The target is subunit IIA of a PTS sugar transporter from Bacillota: MAFIKIENLKIRSEAMDAYTALREIGKLLVDAQSVKSQYIENMISSYQEFGPYFVIAPGVAIAHAKPDESVLRDDIALMICHSPVIFNSHNDPVTLLFGLCATGSHQHMEVLMKVANLLSDTDAQKQIMAVNNVSQLYELLNDLSEETQKG

The starting design is a helical minibinder of 84 residues: MKYIKELYKLGYKFLQEYSKEDDAKGRKKIREKYQKKFGELAEEIEEENDDEEVIEFVRWESELFKVYFKIIQKLDEQKKKEKQ

Backbone model:
């Protein structure tokens, strides 16, 4: 039912550099047993080689690496960065950092559509940034996901 | 991996051009330009490779780019409404 599991949510007030932010969002996926630790290194290697390709819109990143054997299941995580992260992208600074892993090309379309709908609504983004804890974030994300389905 | 580099390079160039354009028509033109470029690159990679892992990877990144295009298009539509 939940589009992002509560254990895959994090709110950070402390400043983080780009590498720390990638390791933190990747750690959520490791702790969820959705990826091996190698997936974190894969994301960091991709960032070092290709730059901040995953910062897709102002303030928003969807960190990911190529599907490979380090991905155990499809999953998604979200970290709210109140001290926004600089990735050296034209879309910096990032306040909404998603982490994504997939075992294949088509298995995440429903979740990605929910992310797209959420990110396309600036009022939703403002509400997300205003929550005080992970429980409120979890409930808000579920409520917002259901509202977009009704529209 | 050569294919990863080419795909991500194209995506990064799209984001750079897109971030510099403020006009709605210009932004749409940039989205259409890069959707075509990405489709052409994906076809080229698939024609030059028989490896199923490469083909699945190209398909995976293609689906992610489609989602990225949808997100930024919707954000542009929302931003336009707020200015009015």
């Amino acid at each position: 039912m939940a589009f992002i599991k509560i254990e895959n949510l994090k709110i950070r007030s402390e400043a983080m550099d780009a590498y720390t932010a990638l390791r933190e969002i990747g750690k959520l996926l490791v702790d969820a047993q959705s990826v091996k630790s190698q997936y974190i290194e894969n994301m960091i290697s991709s960032y070092q080689e290709f730059g901040p390709y995953f910062v897709i819109a102002p303030g928003v990143a969807i960190a990911h690496a190529k599907p490979d054997e380090s991905v155990l299941r499809d999953d998604i995580a979200l970290m709210i960065c109140h001290s926004p992260v600089i990735f050296n992208s034209h879309n910096d600074p990032v306040t909404l950092l998603f982490g994504l892993c997939a075992t294949g090309s088509h298995q995440h379309m429903e979740v990605l559509m929910k992310v797209a709908n959420l990110l396309s609504d600036t009022d939703a983004q403002k509400q997300i940034m205003a929550v005080n804890n992970v429980s409120q974030l979890y409930e808000l994300l579920n409520d917002l996901s259901e509202e977009t389905q009704k529209g | 991996m050569k294919y990863i580099k080419e795909l991500y390079k194209l995506g990064y160039k799209f984001l750079q051009e897109y971030s510099k354009e403020d006009d709605a028509k210009g932004r749409k033109k940039i989205r259409e330009k890069y959707q075509k470029k990405f489709g052409e690159l994906a076809e080229e990679i698939e024609e030059e490779n028989d490896d199923e892992e490469v083909i699945e990877f190209v398909r995976w990144e293609s689906e992610l780019f489609k989602v990225y295009f949808k997100i930024i298009q919707k954000l542009d539509e929302q931003k336009k409404k707020e200015k009015q």

The binder meets the site with two helices. Helix 1 lies against the target's Phe50, Pro52, Tyr53, Ile56 and His90. Helix 3 runs from the target's His64, Lys66 and Pro67 along a helical surface bearing Ser105, His108, Met109, Leu112, Met113 and Ala116, and on to Thr122. All structures and binding outcomes here are computed predictions, with no experimental measurement behind them.

The first variant combines Gly11Tyr and Trp60Met, and its predicted affinity turns out much higher than that of the starting design. Gly11 has no lasting contact, whereas Tyr11 packs on the target's Tyr53 and hydrogen-bonds to the backbone of Val55. Met60 gives up tryptophan's broad contact with the target's Leu100, Ala102, Ser105 and His108, keeping Pro67 and adding His64. The binder's Tyr12 also gains backbone partners in the target's Phe50 and Tyr53. Filling empty space and relieving bulk may both help, but their shares cannot be separated. This variant becomes the running best.

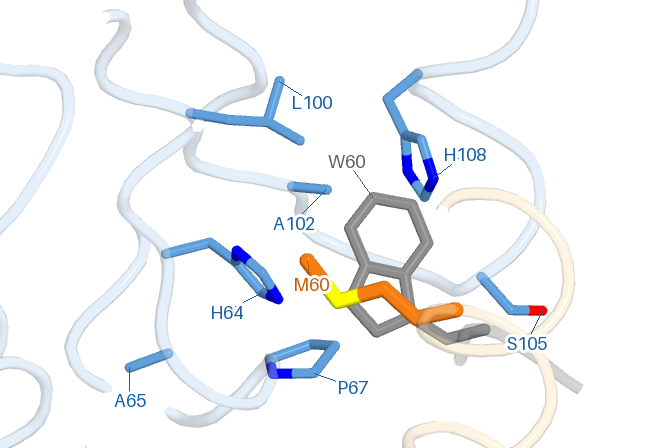
Trp60Met near the target's His64, Pro67, Ser105 and His108, with the old side chain gray, the new one orange and target residues blue. Only one of the repeated predictions is pictured each time, with dashes for its possible hydrogen bonds; some don't hold up in repeat predictions, and the text doesn't count them.

The Phe57Tyr variant's modelled affinity for the target increases. In helix 3, Phe57 rests on the target's Lys66, and tyrosine extends that contact to Pro67. The added hydroxyl plausibly suits this partly polar loop. New hydrogen bonds also link the binder's Tyr11 to the target's Ile56 backbone, and the binder's Met1 backbone to the target's Glu49. The edit is carried forward.

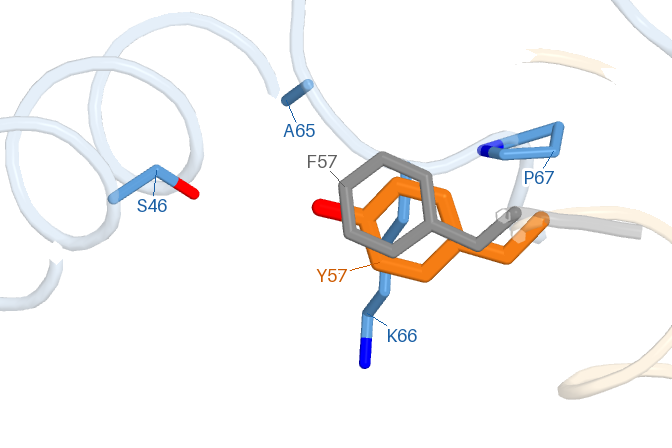
Phe57Tyr beside the target's Ala65, Lys66 and Pro67.

The predicted affinity conferred by Leu64Val with Lys70Ser trails that of the running best by a wide margin. Leu64 sits against the target's His64, Leu100 and Leu112, which valine only grazes. Ser70 loses lysine's contact with the target's Met113, and both newly acquired hydrogen bonds disappear. Helix 3 thus loosens at two points, though neither edit can be blamed individually. Both are discarded.

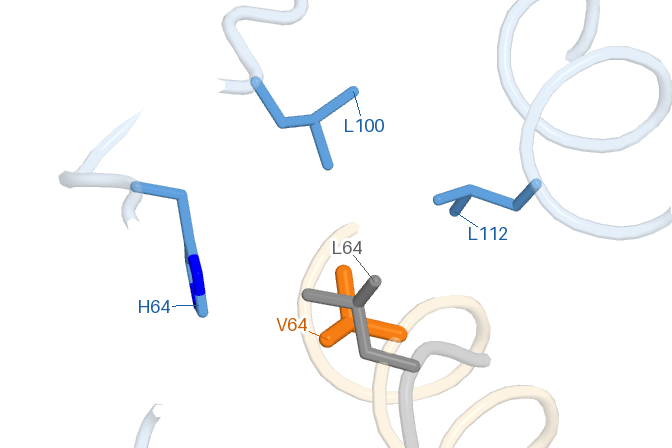
Leu64Val with the target's His64, Leu100 and Leu112.

Computed affinity following Ile71Thr and Gln78Leu turns out lower. Ile71 covers the target's Ala116 and Leu119, while the smaller, more polar threonine holds only Leu119. Gln78 hydrogen-bonds to the side chain and backbone of the target's Thr122, which leucine cannot do. Either mismatch, a polar group on a nonpolar patch or the converse, could explain the decline, and the pair is dropped.

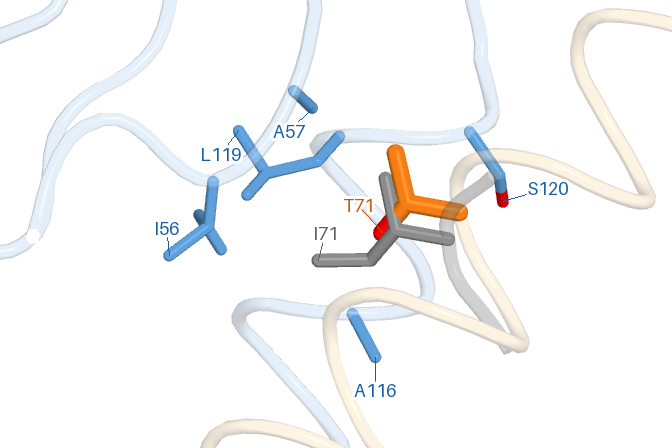
Ile71Thr near the target's Ala116 and Leu119.

The Tyr12Leu variant's predicted affinity is roughly maintained. Leucine still packs on the target's Pro52 and Tyr53 but forfeits tyrosine's hydrogen bonds to the Phe50 and Tyr53 backbone. Meanwhile, the binder's Gln16 and Ser19 settle against the target's His90. Nonpolar coverage may be enough here, or the new contacts may compensate. The running best keeps Tyr12.

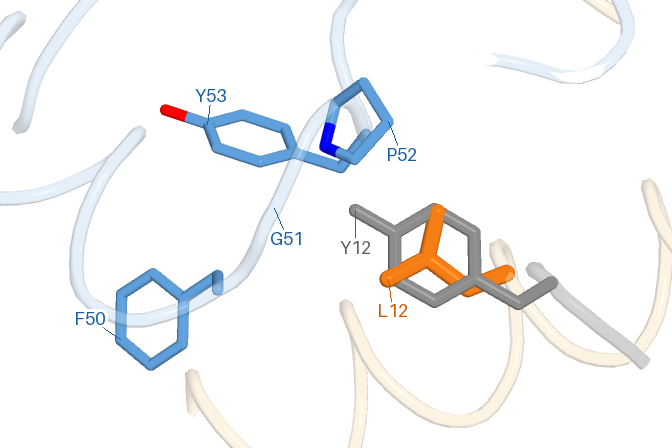
Tyr12Leu against the target's loop from Phe50 to Tyr53.

The modelled affinity conferred by Glu82Gln about equals that of the running best. Near the end of helix 3, both side chains only brush the target's Thr122, so removing the charge probably has little to disturb. The edit is not kept.

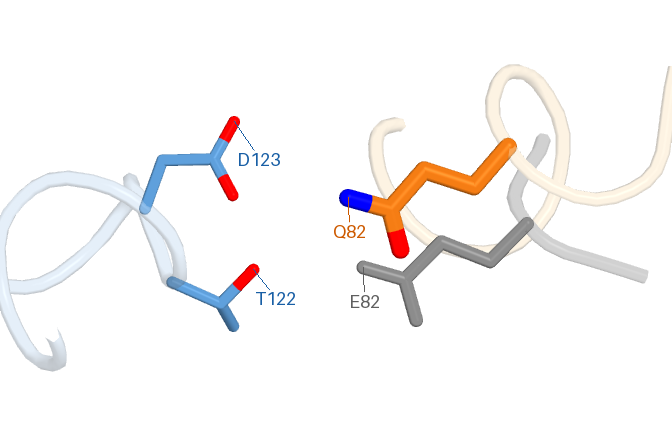
Glu82Gln near the target's Thr122 and Asp123.

Predicted affinity following Glu82Arg is essentially unchanged. Arginine finds no stable partner, and a new hydrogen bond from the binder's Gln78 to the target's Asp121 brings no evident benefit. Tolerance of either charge suggests that position 82 lies outside the working interface. Glu82 stays.

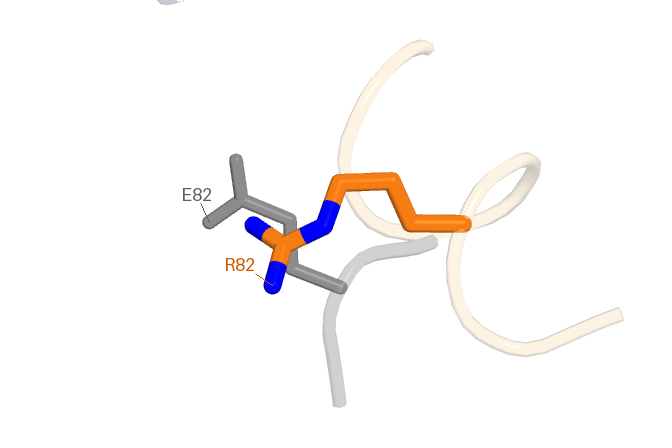
Glu82Arg, with the old binder laid onto the new pose and no target residue close enough to draw.

With Tyr57Phe and Glu63Gln together, computed affinity decreases. Phe57 still lies on the target's Lys66 and Pro67, and Gln63 keeps its contact with Met109 while adding a hydrogen bond to the Ser105 backbone. These local contacts do not explain the loss. However, the binder's Tyr11 loses its bond to the target's Ile56, and the earlier single edit at position 57 makes the missing hydroxyl a reasonable suspect. Neither edit is retained.

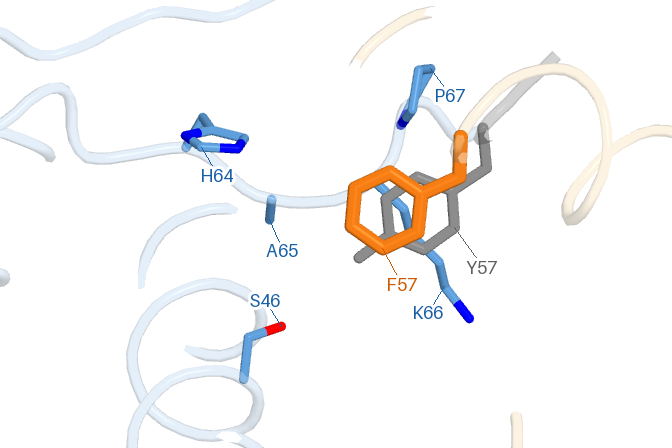
Tyr57Phe beside the target's Lys66 and Pro67.

The expected affinity conferred by Tyr57Val trails that of the running best. Valine also touches the target's Lys66 and Pro67, but the binder's Tyr11 and Tyr12 lose hydrogen bonds to the target's Ile56 and Phe50. A new salt bridge between the binder's Lys5 and the target's Glu49 does not make up the difference. Tyr57 stays, perhaps favored because its ring and hydroxyl together help seat the whole binder.

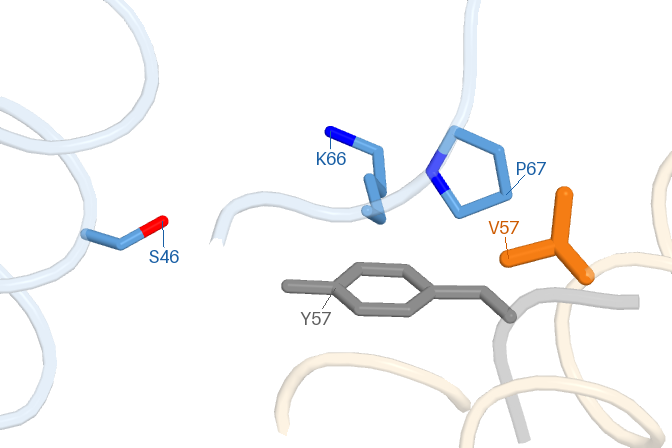
Tyr57Val with the target's Ser46, Lys66 and Pro67.

Predicted affinity following Arg59Asp and Glu61Tyr turns out far lower. Position 59 is marginal with either side chain. Glu61, however, packs on and hydrogen-bonds to the target's His64, whereas Tyr61 turns to Lys66 and Pro67, bonding to the Lys66 backbone. The binder's Tyr12 also loses both backbone partners. Abandoning the histidine and crowding the loop already occupied by Tyr57 may be costly, although the charge reversal at 59 could contribute. The pair is rejected.

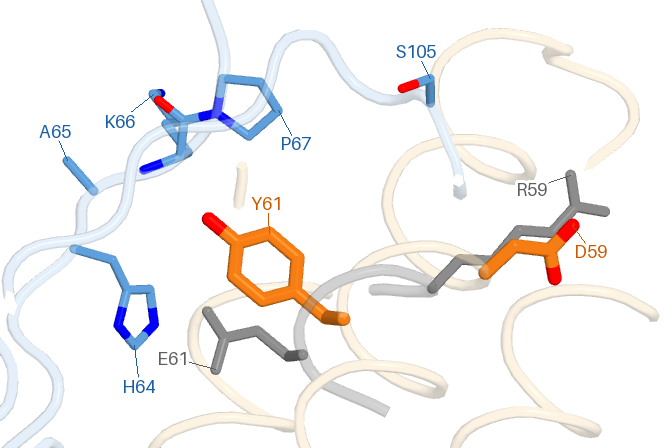
Glu61Tyr and Arg59Asp with the target's His64, Lys66, Pro67 and Ser105.

The Glu56Asp variant's modelled affinity is about maintained. The binder's Glu56 hydrogen-bonds to the side chain and backbone of the target's Ser105, while the shorter aspartate simply rests on Gly104. Those bonds apparently add little, perhaps because water competes for them. The running best stands.

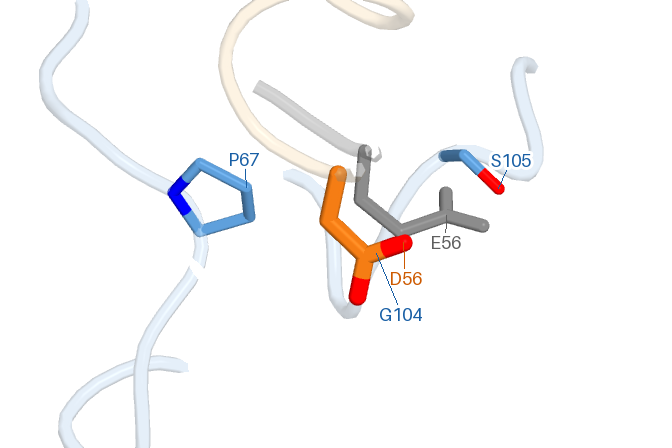
Glu56Asp near the target's Gly104 and Ser105.

The computed affinity conferred by Lys74Asn roughly equals that of the running best. Both residues contact the target's Ser120, and asparagine trades lysine's hydrogen bond to Asn117 for one to Ser120. One polar contact seems to stand in for the other, and the edit is not adopted.

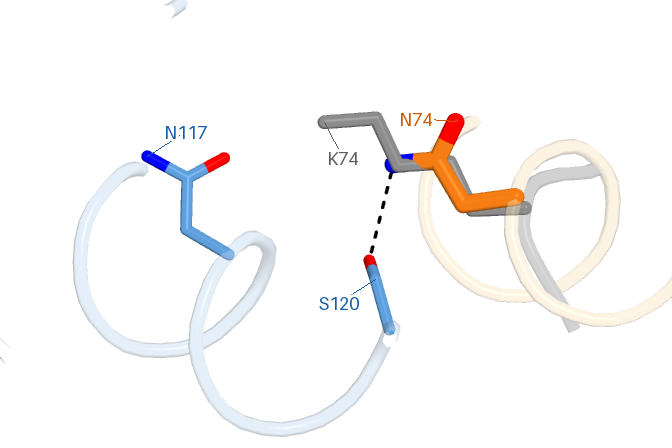
Lys74Asn with the target's Asn117 and Ser120.

Predicted affinity following Leu64Ser turns out higher. Serine relinquishes leucine's packing on the target's His64, Leu100 and Leu112, and only skims His108, Met109 and Leu112. The binder shifts, so that its Tyr11, Leu15 and Gln16 gain contacts with the target's Ile56, Asn91 and His90, respectively. Its Met60 leaves the target's Pro67, and its Lys70 leaves Met113.

The benefit probably comes from this reseating. The earlier valine variant warns against assuming that any smaller residue will serve, though valine is branched and nonpolar and came with a second edit. Ser64 joins the running best.

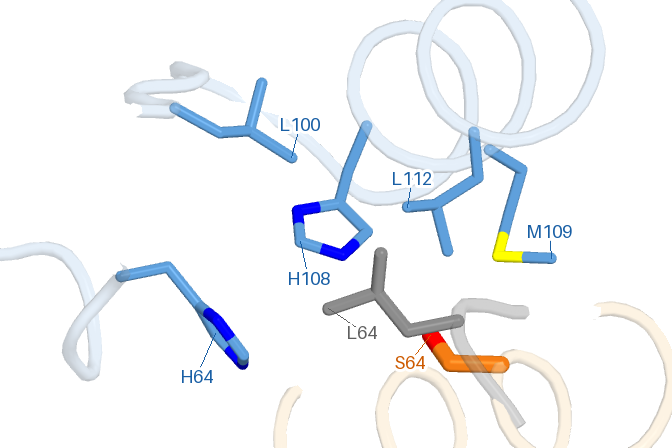
Leu64Ser among the target's His64, Leu100, His108, Met109 and Leu112.

The Glu53Pro variant's expected affinity decreases. The binder's Glu53 makes only slight contact with the target's Lys66, and proline makes no lasting contact. Further along helix 3, Tyr57 loses a hydrogen bond to the target's Lys66 backbone and Glu61 no longer packs on His64. Proline's rigid backbone may disturb the placement of these residues. The edit is discarded.

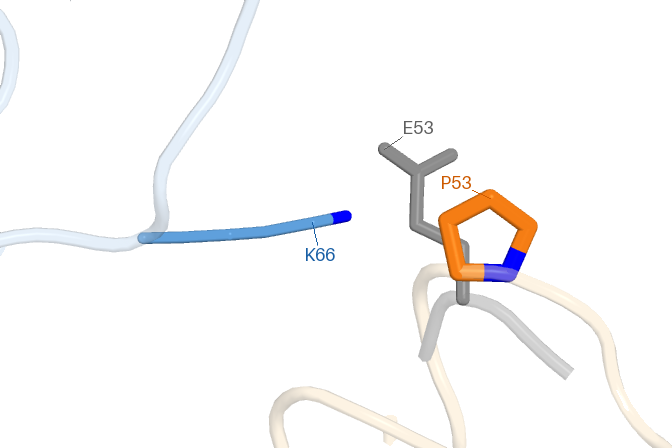
Glu53Pro near the target's Lys66.

The modelled affinity conferred by Glu82Ala is about equal to that of the running best. Neither residue maintains contact with the target in this pose, consistent with the other substitutions here. Glu82 is retained.

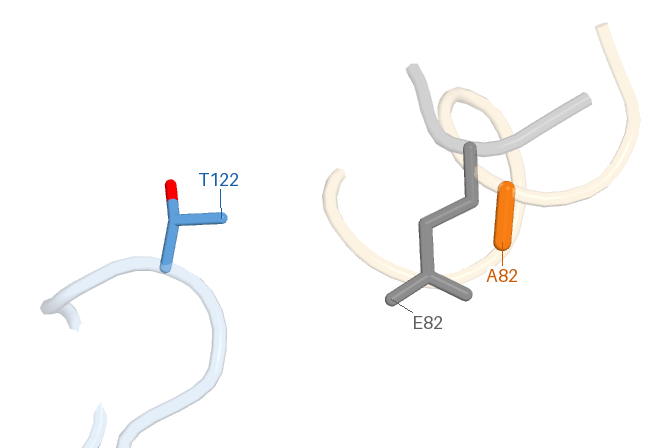
Glu82Ala with the target's Thr122.

Predicted affinity following Ile45Leu and Ile71Val turns out much lower. Position 45, in helix 2, has no persistent target contact with either residue, and Val71 keeps the target's Ala116 while adding Leu119. Local contacts therefore do not account for the drop. The binder's Tyr11 comes off the target's Ile56 and its Tyr12 loses both backbone hydrogen bonds, suggesting that one or both edits alter how the helices sit. Neither is kept.

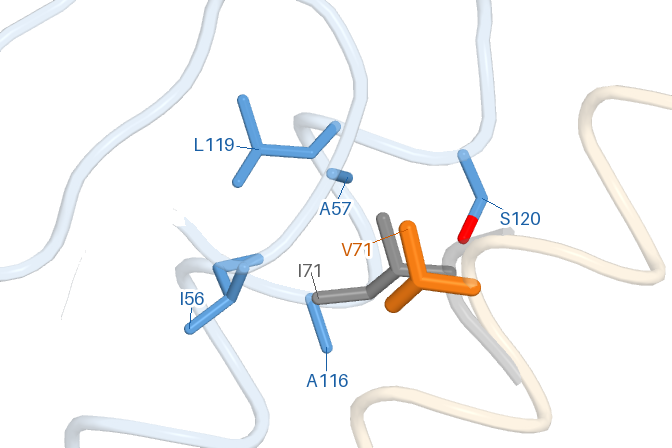
Ile71Val near the target's Ile56, Ala116 and Leu119.

The best design overall carries Gly11Tyr, Phe57Tyr, Trp60Met and Leu64Ser. Its interface is modelled with confidence, and it is predicted to bind much more strongly than the starting design.

Its sequence is: MKYIKELYKLYYKFLQEYSKEDDAKGRKKIREKYQKKFGELAEEIEEENDDEEVIEYVRMESESFKVYFKIIQKLDEQKKKEKQ

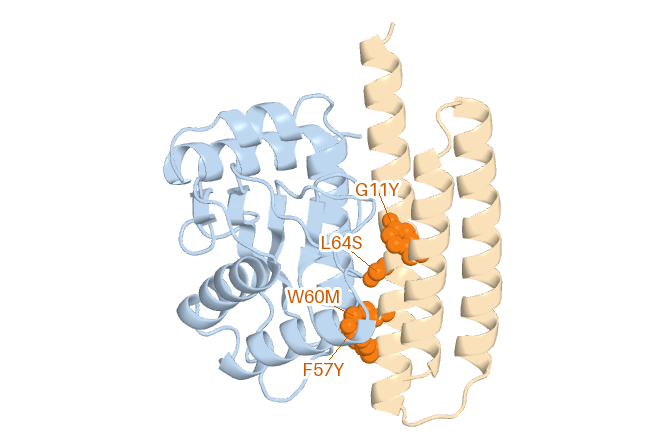
The final complex, with the target pale blue, the binder pale orange and the side chains that differ from the start as orange spheres.

On helix 1, the predictions favor broad coverage of the target's Phe50 to Ile56 stretch. The binder's Ile4, Lys5 and Tyr8 pack on Phe50, while Tyr11 and Tyr12 combine ring packing with hydrogen bonds to the loop backbone, although leucine is tolerated at 12.

On helix 3, they favor tyrosine at 57 against the target's Lys66 and Pro67, and a small, polar serine at 64. The best design also has a flexible methionine at 60, glutamate at 61 bonding to the target's His64, isoleucine at 71 on Ala116, and glutamine at 78 bonding to the backbone from Leu119 to Asp121. These four choices, like Tyr11, rest on paired edits and are less certain individually. Binder positions 56, 74 and 82 accept the substitutions tried without predicted gain.

The predictions argue against phenylalanine or valine at 57 and proline at 53, and caution against shrinking Ile71 or replacing the polar residues at 61 and 78 with tyrosine and leucine. Above all, they appear to favor side chains that let both helices settle on the target together, even at the expense of a local contact.